Substitutions in a nanobody designed against a glyoxalase-like protein

The target was a glyoxalase-like domain-containing protein from Micrococcales.

Target sequence: MAYSFQVVIDSRDPHAQADWWAETLGWTVEPSDEDFIRRMIAEGYATEAETTTHHGVLVWASAQAICPPDQVGDRGRQRFLFQAVPEDKTVKNRVH

Starting nanobody, numbered sequentially along the chain: QVKLEESGGGLVQAGGSLRLSCAASERTDLLESLAWFRQAPGAEREFVAVIINSLLMKYYADSVKGRFTISRDNAKVTVYLQMNNLKREDTAVYFCAVTEKEGTGFKPEDFDYWGQGTQVTVSS

Computed backbone of the complex, before any changes:
């Protein structure tokens, strides 16, 4: 079994950080499931305000992930997940 | 092949709280969607809450937003439903459900594995 981990990183701009780290590490930005996003809006679980367009693609505004290009789709892949967090007091980034 | 076992149900007064647990035989971070459903007598099974692992997003039925919180533990073998400010209409059998499938909806047919259910009864 391939070793896997996920690092969750606080970010004010998850998409900009995902782009930068993907280029820096030689990783890829994971594909957005635009159809799923549209369905969540249509079914009332999400709003358009929770989305944005990044490089012409519909994405969730609050999160984006990157992984090694040869591991896209693998359940056990190495992964960085960038998440927008509420502006709140003493939140710290942790590796786990 | 994934076994699920709910616990934590019981009788509680309106305005009270309960925490349901769902023990999974497989690590929950290896599944795509982890959900709670509920079924009142004579009703169809209805969606309550879901975690979608790909971006750690959580969704809730309108009737429980702000009162219920879905989560999973650090060992990644248990899914929880924290239920606060319980109301009589929350009385139901609560089921844990999971699927490996990406991009599905939140209907019972979208989930592959189910627990046996745990009863929650809210008294006035």
């Amino acid at each position: 079994m391939a070793y896997s981990f996920q690092v969750v990183i606080d970010s004010r701009d998850p998409h900009a950080q995902a782009d930068w780290w993907a280029e820096t590490l030689g990783w890829t930005v994971e594909p957005s499931d635009e159809d799923f996003i549209r369905r969540m809006i249509a079914e009332g679980y999400a709003t358009e305000a929770e989305t944005t367009t990044h490089h012409g693609v519909l994405v969730w505004a609050s999160a984006q992930a990157i992984c090694p290009p040869d591991q896209v789709g693998d359940r056990g892949r190495q992964r960085f997940l960038f998440q927008a967090v509420p502006e709140d007091k003493t939140v710290k980034n942790r590796v786990h | 092949q994934v076994k699920l076992e709910e616990s934590g149900g019981g009788l509680v007064q309106a305005g009270g709280s309960l925490r349901l647990s769902c023990a999974a035989s497989e690590r929950t971070d290896l599944l795509e969607s982890l959900a709670w459903f509920r079924q009142a007598p004579g009703a169809e099974r209805e969606f309550v809450a879901v975690i979608i692992n790909s971006l750690l997003m959580k969704y809730y039925a309108d009737s429980v937003k702000g009162r219920f919180t879905i989560s999973r533990d650090n060992a990644k073998v248990t899914v929880y439903l924290q239920m606060n400010n319980l109301k009589r209409e929350d009385t139901a059998v609560y089921f844990c459900a999971v699927t490996e499938k990406e991009g599905t909806g939140f209907k019972p047919e979208d989930f592959d594995y189910w627990g046996q259910g745990t009863q929650v009864t809210v008294s006035s």

All structures and binding effects described here were computed, and none was measured.

The first design combined L55Q in CDR2 with F106L in CDR3. Its predicted affinity was far lower than that of the starting sequence, which remained the baseline. Binder L55 had packed against target W60, A63 and Q64 and made a backbone hydrogen bond to Q83, while binder F106 had rested on target F36, M40 and Y45. The variant could not be placed reliably on the target, so its contacts offered no explanation.

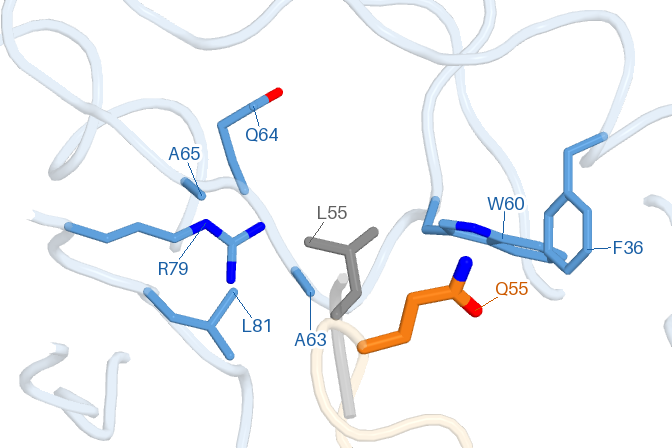
L55Q near target W60, A63 and Q64, with the old side chain in gray, the new one in orange and target residues in blue. Each close-up shows one of several predicted models, with close polar atoms joined by dashes; the discussion ignores those that don't recur across predictions.

The next design made two CDR2 substitutions, L56N and Y59F. By the model's reckoning it was a stronger binder, and it became the baseline. Binder residue 56 exchanged packing on target L81 for a hydrogen bond to Q83, a natural partner for an amide. Without its hydroxyl, binder residue 59 still touched target Y45 and also reached W60. Either change could have contributed.

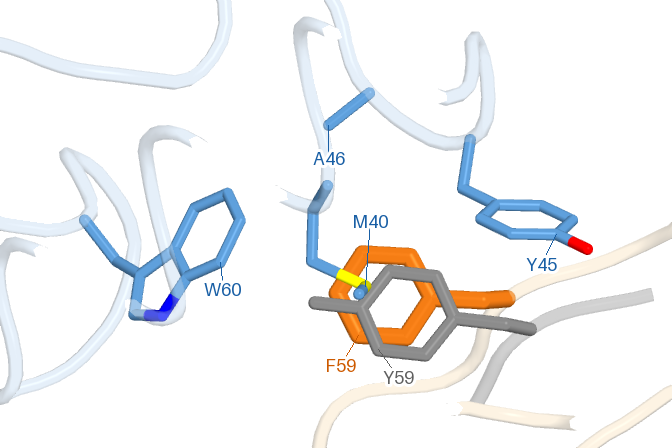
Y59F beside target M40, Y45, A46 and W60.

F106L was then tested alone. It showed improved predicted binding and was carried forward. Leucine kept the contacts with target F36, M40 and Y45. Binder I52 regained a contact with target F36, and binder F59 shifted from target Y45 onto M40 and A46, suggesting that the smaller side chain let its neighbors settle. The result also cast suspicion on L55Q in the first design, although the backgrounds differed.

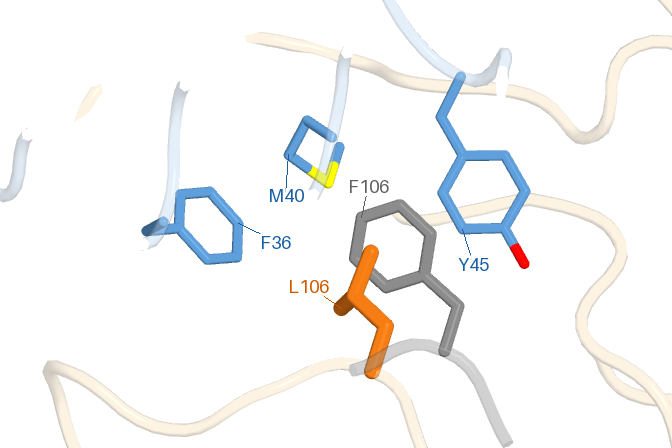
F106L against target F36, M40 and Y45.

With F59L and the CDR3 substitution T104R, the modelled association deteriorated, and the baseline was kept. Binder F59 had spanned target M40, A46 and W60, whereas leucine reached only M40. Binder residue 104 merely grazed target F36 as either threonine or arginine. Reduced hydrophobic packing at position 59 was the likelier cause, although the pairing left this unproven.

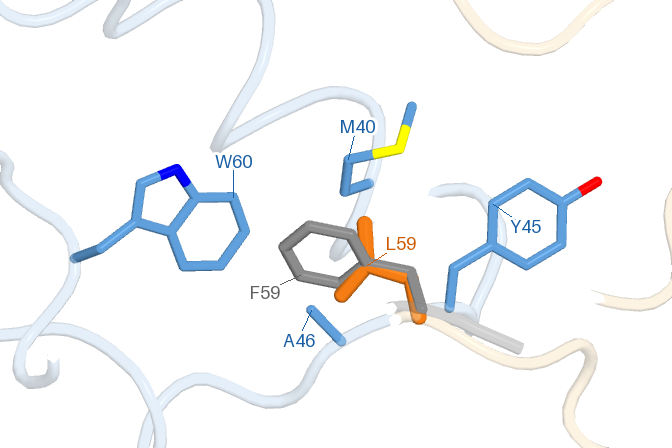
F59L near target M40, A46 and W60.

The next design restored the original tyrosine through F59Y. As a result, much of the predicted affinity was lost, and the substitution was dropped. The ring still touched target M40 and A46 but exchanged W60 for Y45, and binder L106 lost target F36. The hydroxyl formed no evident hydrogen bond to the target and may have been costly to accommodate among nonpolar side chains.

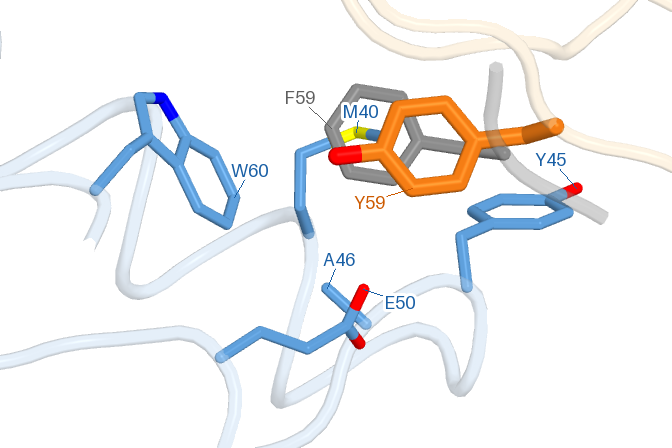
F59Y among target M40, Y45, A46 and W60.

The design with L55Y and N56M was expected to bind far less strongly and was not retained. Binder Y55 added target A63 to the existing W60 contact. Binder M56 packed against target V8, L81 and Q83 but could not reproduce the asparagine's hydrogen bond to Q83. Framework residue K65 of the binder also lost its packing and hydrogen bond with target Y45. The extra packing apparently did not offset these losses.

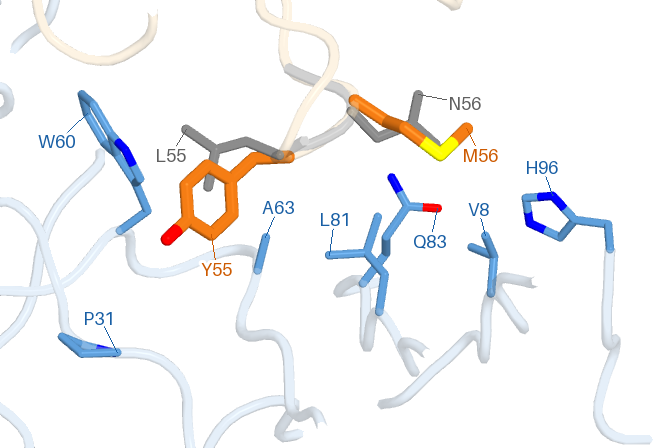
N56M and L55Y near target V8, W60, A63, L81 and Q83.

L31F in CDR1 was next combined with G103L in CDR3. Computed affinity was higher, and this design became the baseline. Binder residue 31 made no consistent target contact before or after. Glycine 103 had only brushed target D33, whereas leucine packed against F36, and binder T104 gained a backbone hydrogen bond to target R39. Binder L106 lost target F36, and binder E102 lost a salt bridge to target R77. The new hydrophobic contact was a plausible source of the gain, but an indirect effect of L31F could not be excluded.

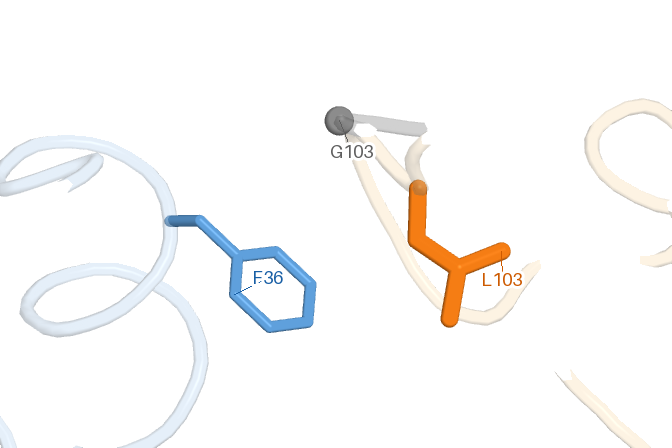
G103L beside target F36, with the previous binder superimposed on the new pose.

L103Y followed on its own. The model rated it a weaker binder than the baseline, so leucine stayed. Tyrosine lay against target D33 instead of F36, binder I52 also lost F36, and binder T104 lost its bond to target R39. The E102 salt bridge to target R77 returned, but seemed to be worth less than the interactions it replaced.

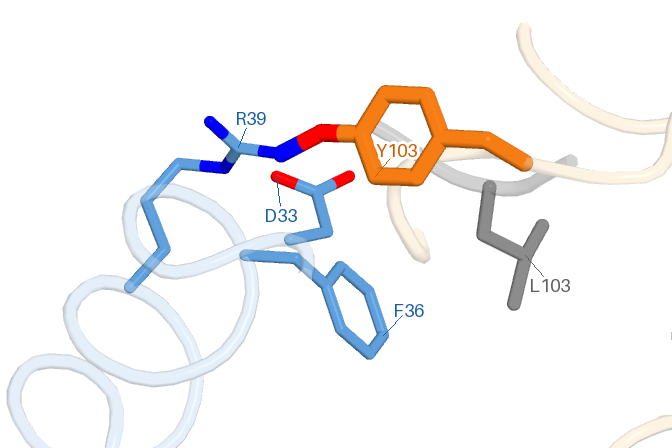
L103Y near target D33, F36 and R39.

F59Y was tested again on the updated baseline. It showed greatly reduced predicted binding and was discarded. This time tyrosine kept the contacts with target M40, A46 and W60, and the only loss was binder K65 packing on target Y45. The contacts did little to explain so large an effect, which again suggested a cost from the hydroxyl itself.

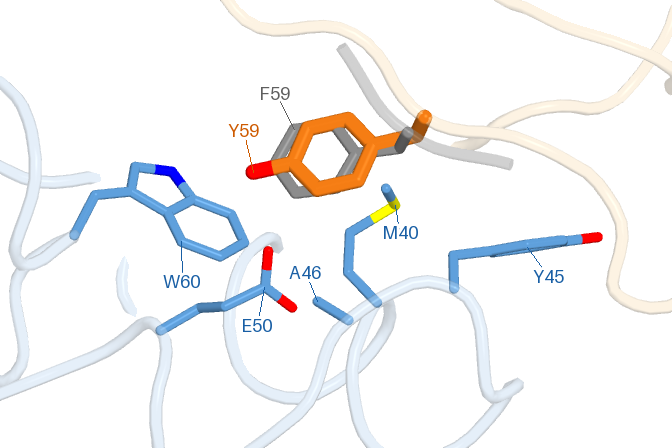
F59Y beside target M40, A46, E50 and W60.

With F59Y and L103Y together, the modelled association deteriorated sharply, and neither was kept. Binder Y59 touched target M40 and Y45 but lost A46 and W60. Binder Y103 retained target F36 here, also touching D33 and making a backbone hydrogen bond to R39. These contacts did not rescue two substitutions that had each been unfavorable alone.

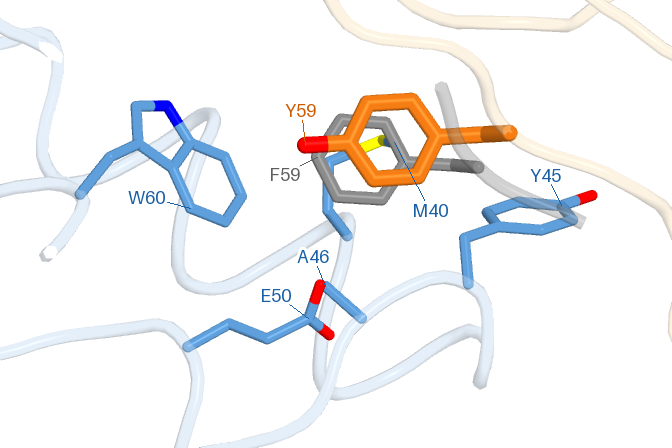
F59Y near target M40, Y45, A46 and W60.

The next design paired S54F in CDR2 with L103M. Predicted affinity fell steeply as a result, leaving the baseline unchanged. Binder residue 54 kept its backbone hydrogen bond to target R79, and methionine preserved the packing on target F36 while adding a backbone bond to R39. However, binder N56 lost both target L81 and Q83, possibly because the bulky ring at position 54 disturbed the loop.

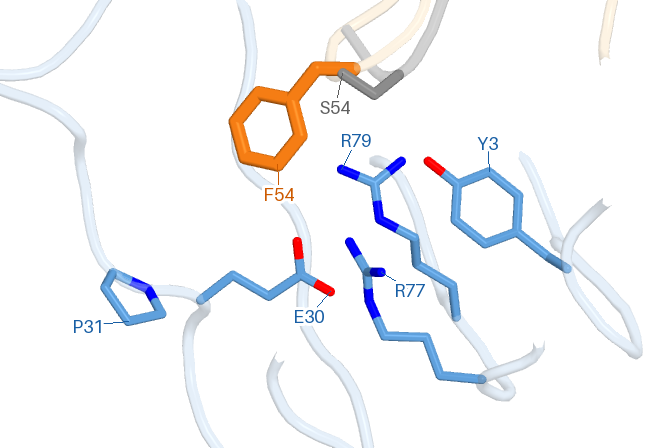
S54F near target Y3, R77 and R79.

The design combining S54F with F59V was expected to bind far less strongly and was set aside. Binder F54 again held only the backbone bond to target R79. The short valine touched target M40 and Y45 but not A46 or W60, and binder K65 lost its contacts with target G44 and Y45. An underfilled hydrophobic site was one possible cause, but S54F could also have contributed.

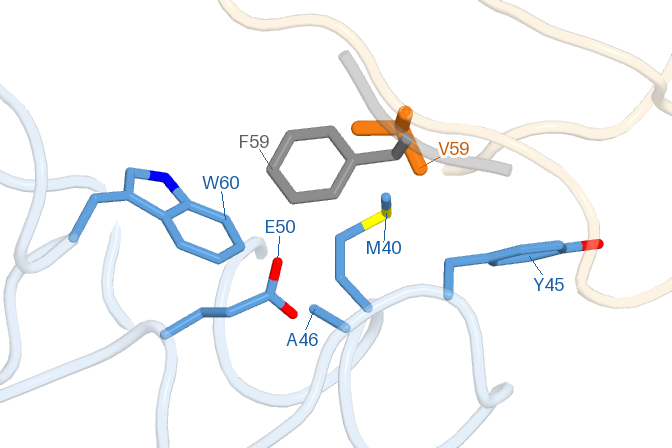
F59V near target M40, Y45, A46 and W60.

M57F in CDR2 was then paired with L103P. Computed affinity was lower than that of the baseline, which was retained. Binder F57 kept target W60 and added A63, and proline still touched target F36. Elsewhere, binder I52, N56 and F59 lost target F36, L81 and A46, respectively. Either the larger ring or the rigid proline may have shifted the fit.

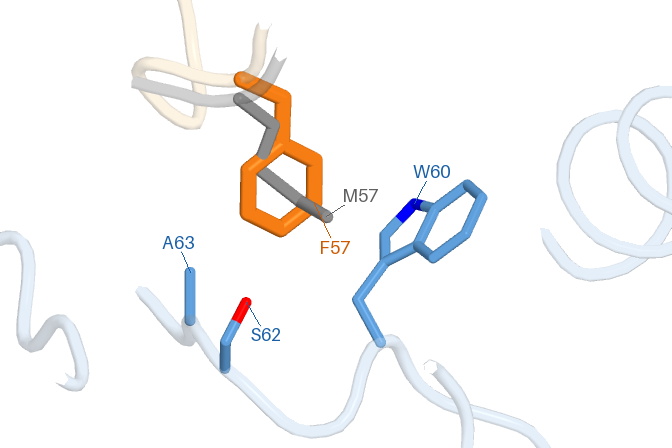
M57F beside target W60, S62 and A63.

The next design carried L55S and N56I. By the model's reckoning it was a much weaker binder, and it was not adopted. Binder L55 had packed against target A63, whereas serine only skimmed W60, A63 and R79. Isoleucine touched target L81 and Q83 but, like methionine earlier, lacked the hydrogen bond to Q83. Binder K65 again lost target G44 and Y45. The design had thus given up both nonpolar and polar interactions.

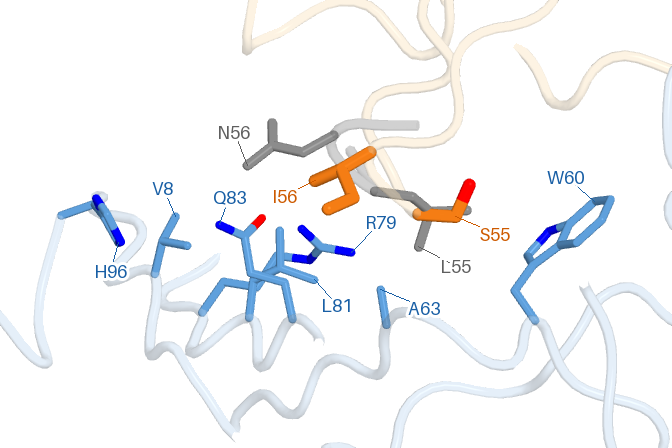
N56I and L55S near target W60, A63, L81 and Q83.

The design with L55M and F59Y showed greatly reduced binding in the model and was not carried forward. Binder M55 kept target A63 and added W60, while binder Y59 exchanged target W60 for Y45. The K65 contacts with target G44 and Y45 were lost. Because F59Y alone had caused a large decline, the result said little about methionine at position 55.

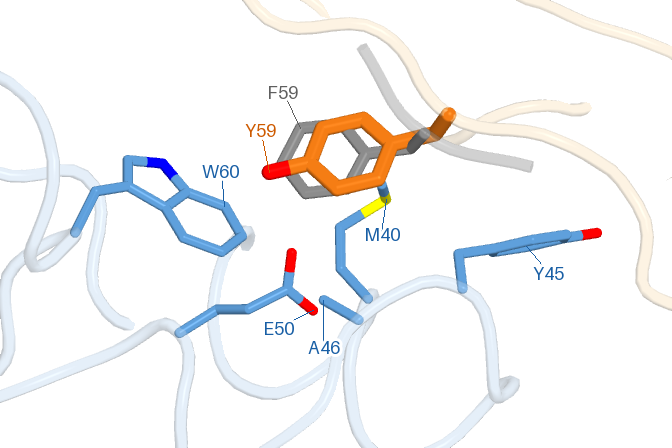
F59Y among target M40, Y45, A46 and W60.

With F59Q and L103E, the modelled association deteriorated markedly, and the baseline stood. Binder Q59 kept target M40 and A46 and formed a hydrogen bond to E50, but lost W60. Binder E103 left target F36 and lay close to D33, bringing two negative charges together. Repulsion and the loss of hydrophobic packing probably outweighed the new hydrogen bond.

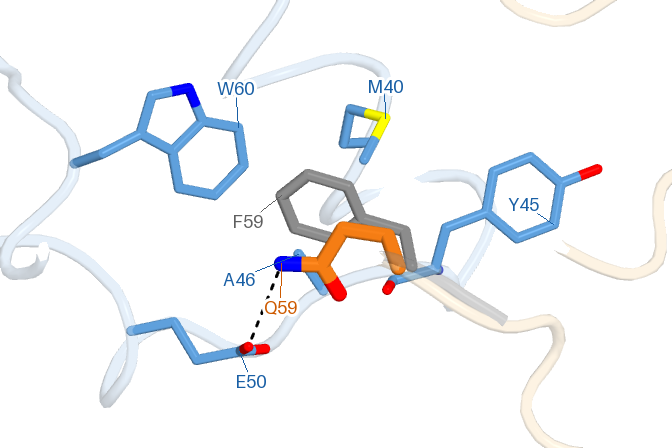
F59Q near target M40, A46, E50 and W60.

The best design overall carried L31F, L56N, Y59F, G103L and F106L. It had a confidently modelled interface and was predicted to bind far better than the starting nanobody.

Final sequence: QVKLEESGGGLVQAGGSLRLSCAASERTDLFESLAWFRQAPGAEREFVAVIINSLNMKFYADSVKGRFTISRDNAKVTVYLQMNNLKREDTAVYFCAVTEKELTGLKPEDFDYWGQGTQVTVSS

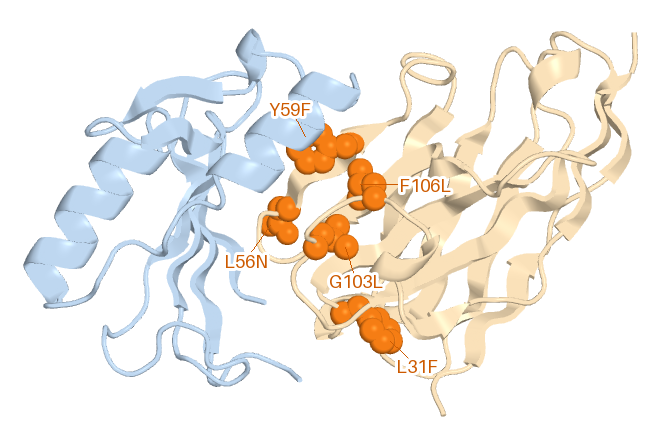
The final complex, with the target in pale blue, the binder in pale orange and side chains that differ from the start as orange spheres.

The predictions favored hydrophobic coverage of target F36, M40, Y45, A46 and W60, mainly by CDR2 and CDR3. The clearest preference was for phenylalanine at binder position 59, against target M40, A46 and W60. Leucine was preferred to phenylalanine at 106, on target M40 and Y45, and to tyrosine at 103, on target F36. Binder I52, M57 and F47 added packing on target F36, W60 and Y45, respectively, and binder K65 engaged target G44 and Y45. Evidence from paired substitutions, and therefore less certain, supported a small residue at 54, leucine at 55 against target A63, and asparagine at 56 bonding to target Q83. The predictions most clearly disfavored tyrosine at 59 and, more tentatively, smaller residues there, polar residues at 55 and an acidic side chain at 103 beside target D33.